Designing a minibinder against an archaeal DUF3368 protein

The target is a DUF3368 domain-containing protein from Archaea. Its binding site is a mostly helical surface where arginines and lysines lie alongside nonpolar side chains.

Target sequence: MPVIDSSTLISFAKIQKLDVLALLNGKTITIQDVYEECVERGIHLGFVDALRIKDVFDTKTVTIEKVKKQELFSGVSVIDSKVISLAKEKKDYLFADDIKLGRRARAERIEVRNTPDILLHLVKTKRMTRKECANALRVLVDCKRLSEKTKEAYEKVGGL

Starting binder, 64 residues: MSDDALDAFWKALQIVIDALQSSESRRGRGSRGRTYDDDDDDYFFNDEVIDYLLAILSLLWAFL

Computed backbone of the complex, before any changes:
């Protein structure tokens, strides 16, 4: 069961592709703290995306699991450490767009995929068109979740 | 499809993207904000090397 961080949930909400998370292999999980950040705090702050993310949990596309043994990792928050600890317990992918979290997780030998990585996979498996992928990458740049140069790199690799 | 080739692709992509994102961070410092450890040889992944590696990854991805 791959673990999803709030940074990836928010990115998928911004590109309006939360529905394609259900097309990924295996059941996606997260921690309660991610739900509180994306849904409860997001609703309190008036972010429209929070309601879309709430639907992902209500439909059980993403489910909440407790960490059995939480570890603390240097250079990341306590919440980030819970996410890493859960991914270690499950021995599966971590979906994370936050660069520092991704780097720390890779240092723990966790395989990490960010939103552009997932989009490339969806195009390769014919679950998303190249035009949809290119548009999604543009939206991520426009909302400042991806740099122009990183978008161009993914476009070049994917033949977009 | 070879699982080894797919694994190599993802590992190589992460190295190249990480190098690109690290380069962007250094460029954002401005001249006055540079530390005493900065020099031109801190990275071996300049823009031309990154572009070359991305072209190789594009070819590899096309065959997977």
């Amino acid at each position: 069961m791959p673990v999803i961080d709030s940074s990836t949930l928010i990115s998928f909400a911004k590109i309006q592709k939360l529905d394609v998370l259900a097309l990924l292999n295996g059941k996606t999980i997260t921690i309660q703290d991610v739900y509180e950040e994306c849904v409860e705090r997001g609703i309190h702050l008036g972010f429209v995306d929070a309601l879309r993310i709430k639907d992902v949990f209500d439909t059980k596309t993403v489910t909440i699991e407790k960490v059995k043994k939480q570890e603390l990792f240097s250079g990341v928050s306590v919440i980030d450490s819970k996410v890493i600890s859960l991914a270690k317990e499950k021995k599966d992918y971590l979906f994370a767009d936050d660069i520092k979290l991704g780097r720390r997780a890779r240092a723990e030998r966790i395989e990490v995929r960010n939103t552009p990585d997932i989009l490339l996979h969806l195009v390769k498996t014919k679950r998303m068109t190249r035009k949809e992928c290119a548009n999604a990458l543009r939206v991520l740049v426009d909302c400042k979740r991806l740099s122009e140069k990183t978008k161009e790199a993914y476009e070049k690799v994917g033949g977009l | 499809m070879s699982d080894d080739a797919l694994d190599a692709f993802w590992k190589a992509l992460q190295i190249v993207i990480d190098a690109l994102q690290s380069s962007e961070s250094r460029r954002g410092r401005g001249s006055r904000g540079r530390t005493y450890d900065d020099d031109d040889d801190d990275y071996f992944f300049n823009d031309e090397v990154i572009d070359y590696l991305l072209a190789i990854l594009s070819l590899l991805w096309a065959f997977l």

All structures and binding effects here come from model predictions, and experiments might show something different.

The binder engages the site with helices 1 and 3. Along helix 1, Trp10 rests against target Arg113 and Asp117, Ile17 against target Tyr154, and Leu20 against target Lys149 and Thr150, while Asp18 forms a salt bridge with target Arg103. Binder Phe9 joins Leu54, Leu57 and Trp61 of helix 3 around target Val157. Each variant is made from the best design so far, called the parent, and compared with it.

Variant 1. With S23L, predicted affinity rises. Neither the serine nor the leucine at this helix 1 position keeps a steady contact with the target, so contacts do not explain the gain. Leucine favors helices more than serine does and may steady this stretch of the binder. The variant becomes the parent.

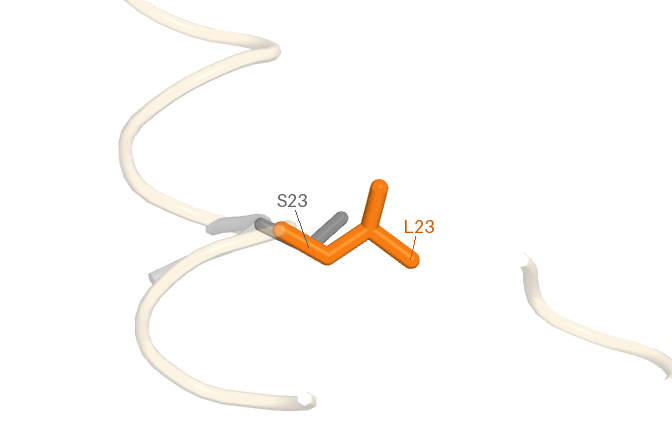
S23L, with the old side chain in gray and the new in orange; target residues, blue in the close-ups, are too distant to appear here. Each close-up shows one of several predicted models, with close polar atoms joined by dashes; the discussion ignores those that don't recur across predictions.

Variant 2. Combining L20T, E24L and L64V makes predicted binding much weaker. In helix 1, the smaller Thr20 still meets target Lys149 but loses Thr150. Leu24 leans on Lys149 and cannot make the hydrogen bond that Glu24 formed with target Ser147. The binder's last residue only grazes target Lys124 as either leucine or valine. Although binder Ser58 gains a hydrogen bond to the target Val157 backbone, the helix 1 losses probably outweigh it; their separate costs are unknown.

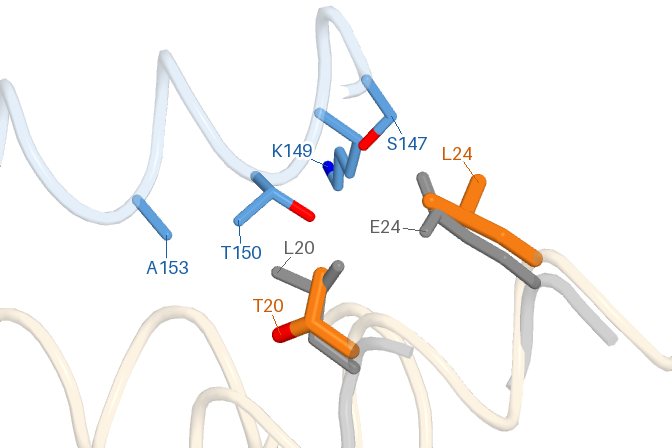
L20T and E24L beside target Ser147, Lys149, Thr150 and Ala153.

Variant 3. S58A leaves predicted affinity about the same. Ser58, in helix 3, donates a hydrogen bond to the backbone of target Lys156 and touches Val157. Alanine keeps only the Val157 contact, which suggests that the hydroxyl adds little net benefit. The parent keeps its serine.

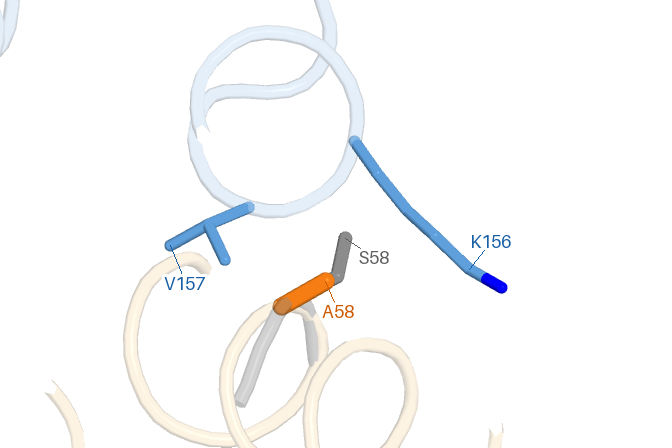
S58A with target Lys156 and Val157.

Variant 4. For Q14D, L54V and L57V together, the predicted effect is negative. In this parent, Gln14 of helix 1 lies against target Arg106; Asp14 forms a salt bridge with it but also approaches the negatively charged target Asp117. In helix 3, Val54 retains target Ala153 and Lys156 but loses Val157, which Val57 still reaches. Binder Leu13 gains contact with target Tyr154 and Val157, while binder Asp51 loses its backbone hydrogen bond to Lys156. Valine is shorter than leucine and less suited to helices, a plausible cause that this combination cannot establish.

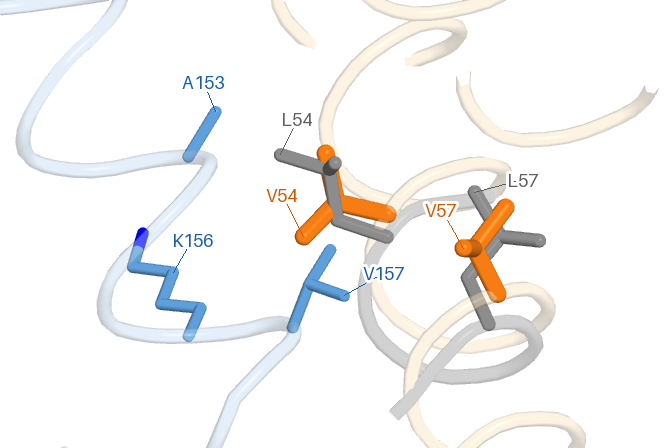
L54V and L57V near target Ala153, Lys156 and Val157.

Variant 5. Q14N is roughly neutral for predicted binding. The shorter amide stays against target Arg106 and adds a hydrogen bond to it. Such a bond may gain little because it replaces bonds to water, and the substitution is not carried forward.

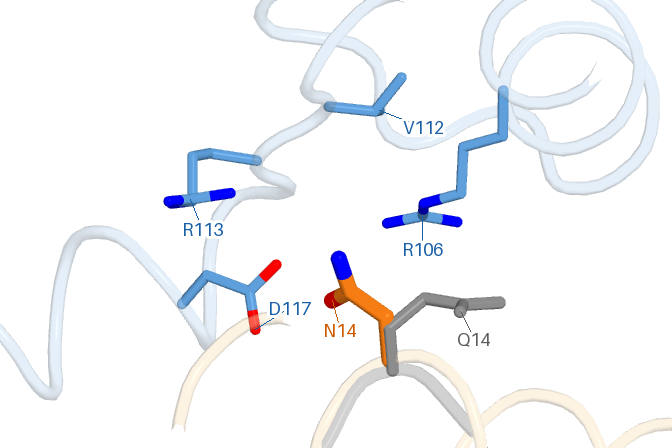
Q14N among target Arg106, Val112, Arg113 and Asp117.

Variant 6. Predicted affinity holds about level with W10L, T35D and E48Q. Leu10 keeps the tryptophan's contact with target Arg113 and exchanges Asp117 for His121. Nearby, binder Leu6 now meets target His121 and Lys124, and binder Asp7 hydrogen-bonds to target Tyr93, perhaps compensating for the missing ring. Binder positions 35, in a loop, and 48, in helix 3, have no lasting target contact before or after. The parent is retained.

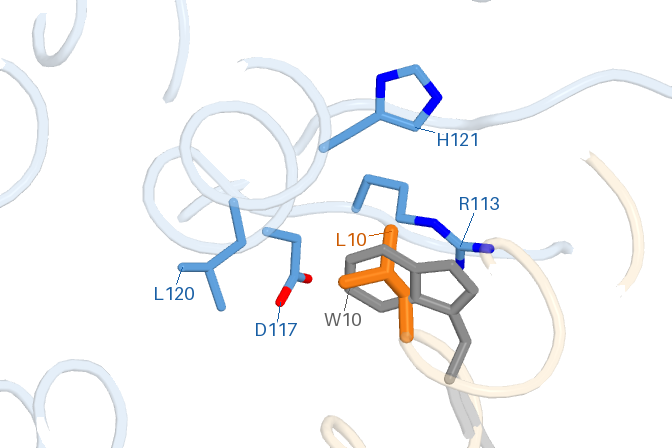
W10L with target Arg113, Asp117, Leu120 and His121.

Variant 7. When W10Q, S22A and W61Y are combined, predicted affinity falls sharply. In the parent, Trp10 covers target Arg113 and Asp117, Ser22 hydrogen-bonds to target Arg103, and Trp61 sits against target Leu120, Lys124 and Val157. The variant cannot be placed reliably on the target, so its contacts are unknown. Replacing both large rings and a hydrogen-bonding group may remove too much at once, but no single substitution can be blamed.

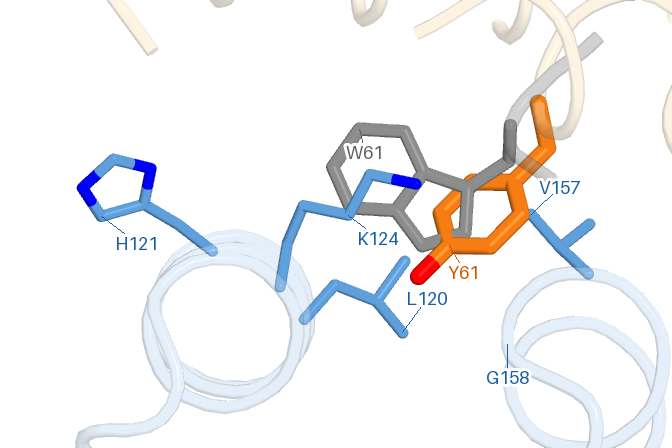
W61Y, with the variant laid onto the parent's pose, beside target Leu120, His121, Lys124, Val157 and Gly158.

Variant 8. Y52A makes little difference to predicted binding. This helix 3 position has no steady target contact with either side chain, consistent with the ring being dispensable for the interface. Tyr52 stays in the parent.

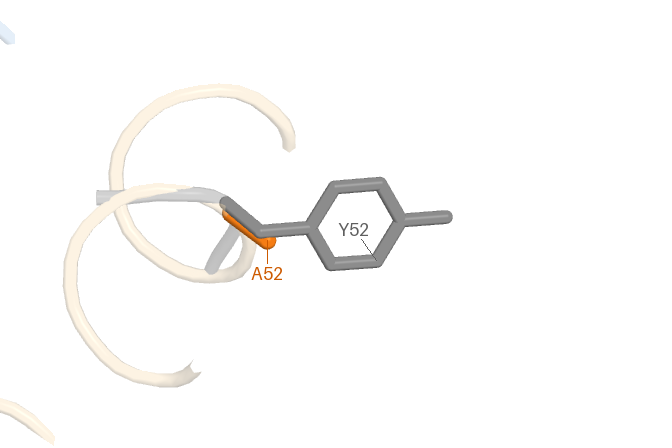
Y52A, with no target residue close enough to be drawn.

Variant 9. S22R, S25E and A55S together give stronger predicted binding. In helix 1, Glu25 forms a salt bridge with target Arg103, where Ser25 had no steady partner. Arg22 gives up the serine's hydrogen bond to Arg103 and lies against that residue despite their like charges. In helix 3, Ala55 only brushed target Lys156, whereas Ser55 hydrogen-bonds to it, and binder Asp51 trades its backbone hydrogen bond to that lysine for a salt bridge. Better pairing with these two basic residues is a likely explanation, though the credit belongs to the set. This variant becomes the parent.

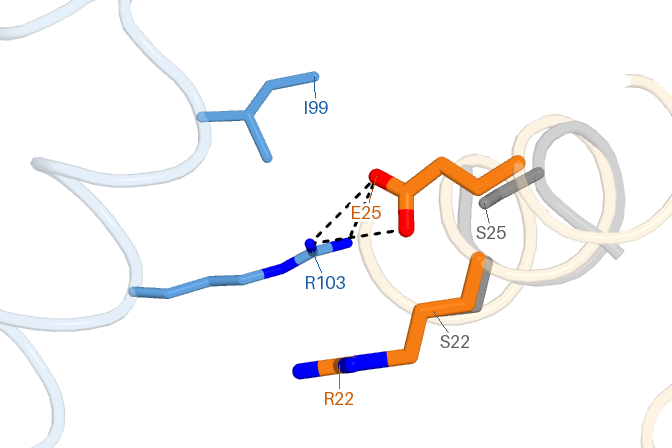
S22R and S25E near target Ile99 and Arg103.

Variant 10. On the new parent, S58A again has a roughly neutral predicted effect. Alanine loses the hydrogen bond to the target Lys156 backbone and preserves contact with Val157. Its greater preference for helices may offset the loss, but it is not adopted.

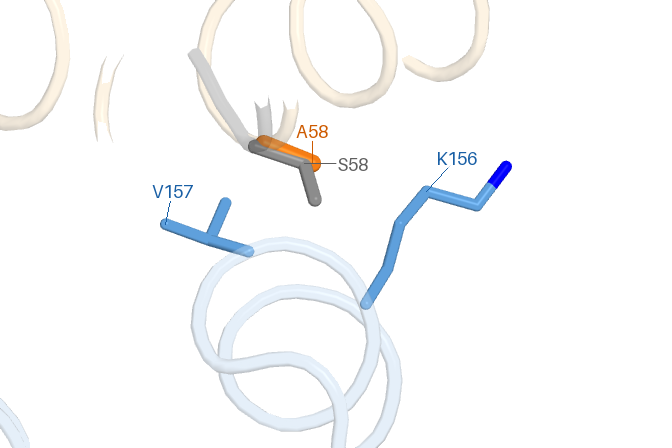
S58A next to target Lys156 and Val157.

Variant 11. With Q21H, predicted affinity is essentially unchanged. Glutamine and histidine at this helix 1 position both rest on target Ile99, so the ring appears to offer an equivalent surface. The parent keeps Gln21.

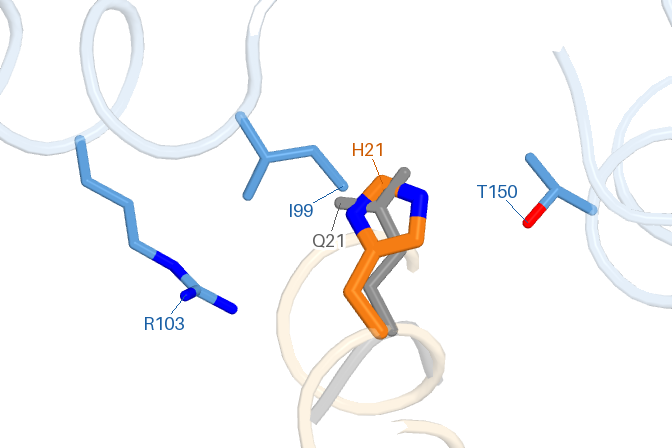
Q21H with target Ile99, Arg103 and Thr150.

Variant 12. W61Y alone leaves predicted binding about as strong as before. Tyrosine preserves the packing against target Leu120, Lys124 and Val157 and the backbone hydrogen bond to Lys124. It adds contact with target Gly158 and hydrogen bonds to the backbones of Leu120 and Lys124. Binder Trp10 and Leu57 gain contact with target His121 and Val157, respectively, and the binder Ala62 backbone bonds to Lys124. These additions bring no clear advantage, and Trp61 stays. Either aromatic ring seems to serve, so W61Y by itself is unlikely to explain variant 7, although the parents differ.

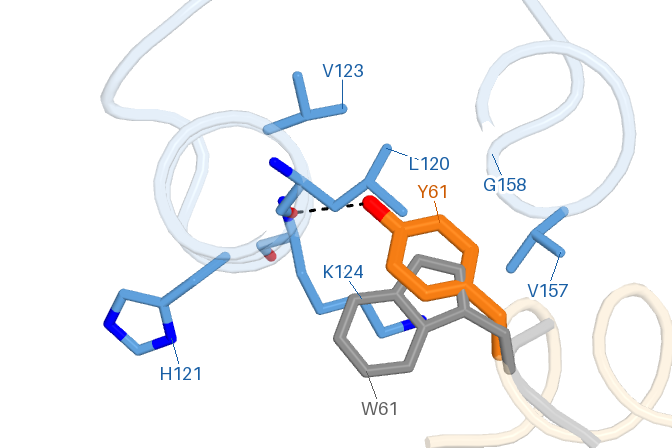
W61Y among target Leu120, His121, Val123, Lys124, Val157 and Gly158.

Variant 13. Predicted affinity falls with F9I, Q21E and L64M. Ile9 in helix 1 loses the phenylalanine's contact with target Val157, and binder Leu54 loses Val157 too. Glu21 still rests on target Ile99, and the Met64 backbone hydrogen-bonds to target Lys124. Binder Trp10 picks up target His121, and binder Leu13 picks up Val157. Poorer packing around Val157 may nevertheless be the cause, though the new charge at position 21 or the methionine could contribute.

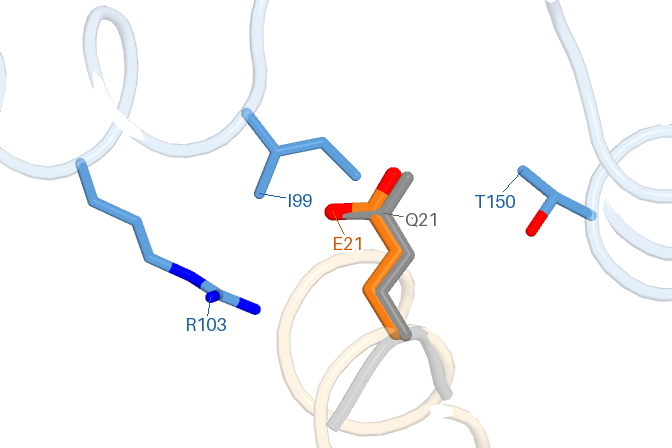
Q21E beside target Ile99, Arg103 and Thr150.

Variant 14. Repeating Q14N on this parent hardly moves predicted affinity. As in variant 5, asparagine adds a hydrogen bond to the existing contact with target Arg106 without evident benefit, and Gln14 remains.

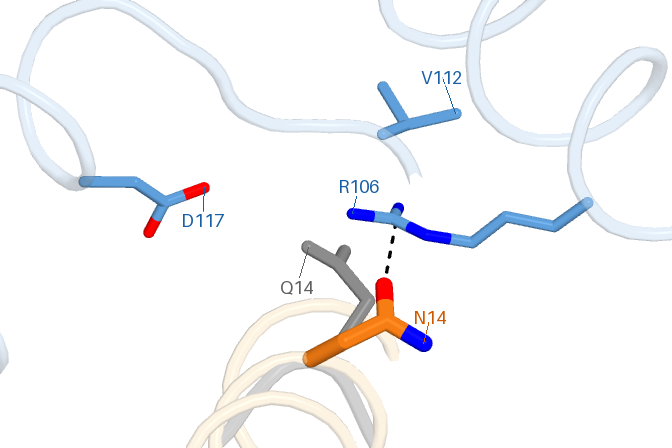
Q14N near target Arg106, Val112 and Asp117.

Variant 15. The predicted effect of L13M is about neutral. Leu13, in helix 1, only skims target Asp117, Leu120, Tyr154 and Val157. The longer methionine settles against Tyr154 and Val157, and binder Leu57 also gains contact with Val157. The cost of ordering a flexible side chain may cancel the closer fit, and the parent is unchanged.

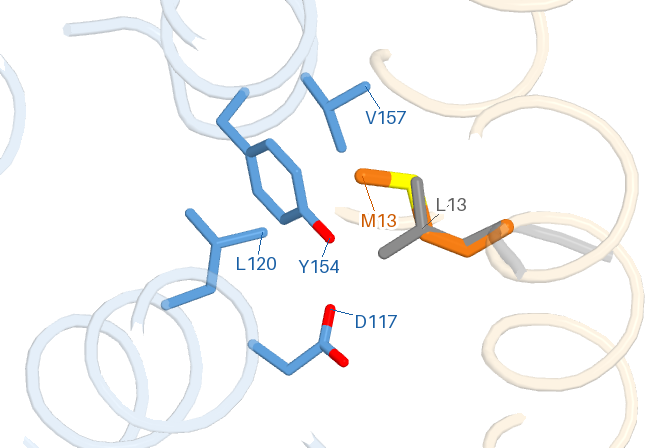
L13M with target Asp117, Leu120, Tyr154 and Val157.

Variant 16. D7S produces no clear change in predicted binding. Serine removes a negative charge in helix 1 near target Glu111, which it scarcely touches, and binder Asp18 gains a salt bridge with target Arg106. The original repulsion may be mild because water screens it. Asp7 is retained.

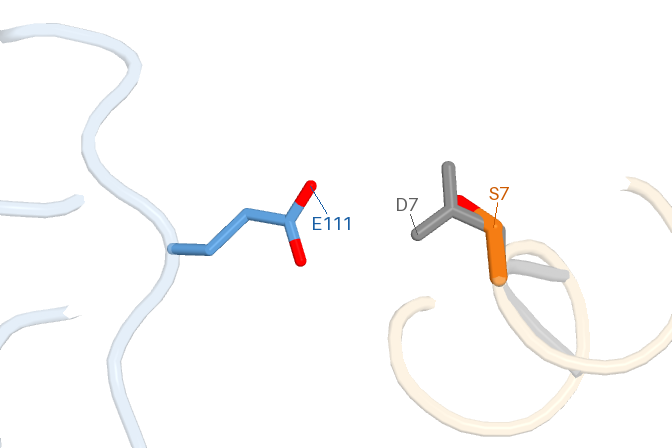
D7S beside target Glu111.

Variant 17. With Q14D alone, predicted affinity stays about level. Aspartate keeps the contact with target Arg106 and adds a salt bridge, perhaps offset by its closeness to target Asp117. It is not carried forward. The result points toward the two valines as the source of the loss in variant 4, although that variant had an earlier parent.

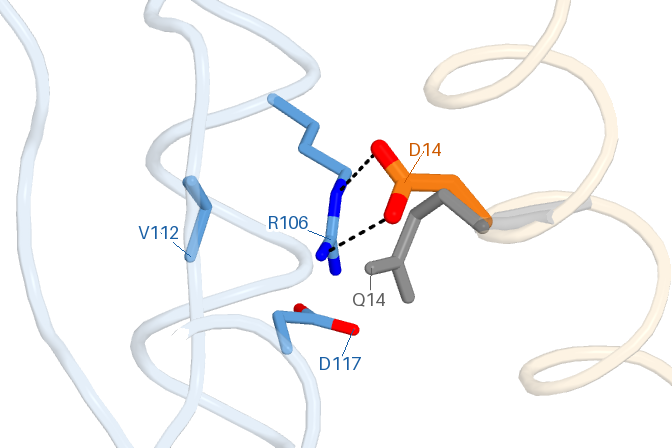
Q14D with target Arg106, Val112 and Asp117.

The best design overall is variant 9, which carries S22R, S23L, S25E and A55S. Its predicted binding is stronger than that of the starting binder, and its interface is modelled with confidence.

Final binder: MSDDALDAFWKALQIVIDALQRLEERRGRGSRGRTYDDDDDDYFFNDEVIDYLLSILSLLWAFL

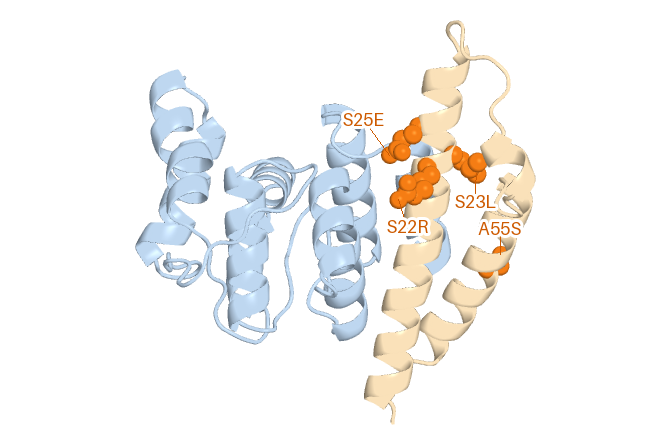
The final complex, with the target in pale blue, the binder in pale orange and the side chains that differ from the start as orange spheres.

Against this target, the predictions favor substantial nonpolar side chains around target Val157: binder Phe9, Leu54 and an aromatic ring at position 61, either tryptophan or tyrosine. Helix 1 extends the interface through Trp10, Ile17 and Leu20, with Glu24 bonding to target Ser147; leucine is tolerated at position 10 in one combination. They also favor acidic or hydrogen-bonding partners for two basic residues, with binder Asp18 and Glu25 facing target Arg103, and binder Asp51 and Ser55 facing target Lys156. Leucine at binder position 23 helps without a direct contact.

Extra polar bonds at binder position 14 bring no predicted gain, and position 58 accepts serine or alanine. The changes to avoid, each seen only in combination, are shortening binder Leu54 and Leu57, replacing Leu20 together with Glu24, removing the Phe9 ring, and making position 10 polar while also changing positions 22 and 61.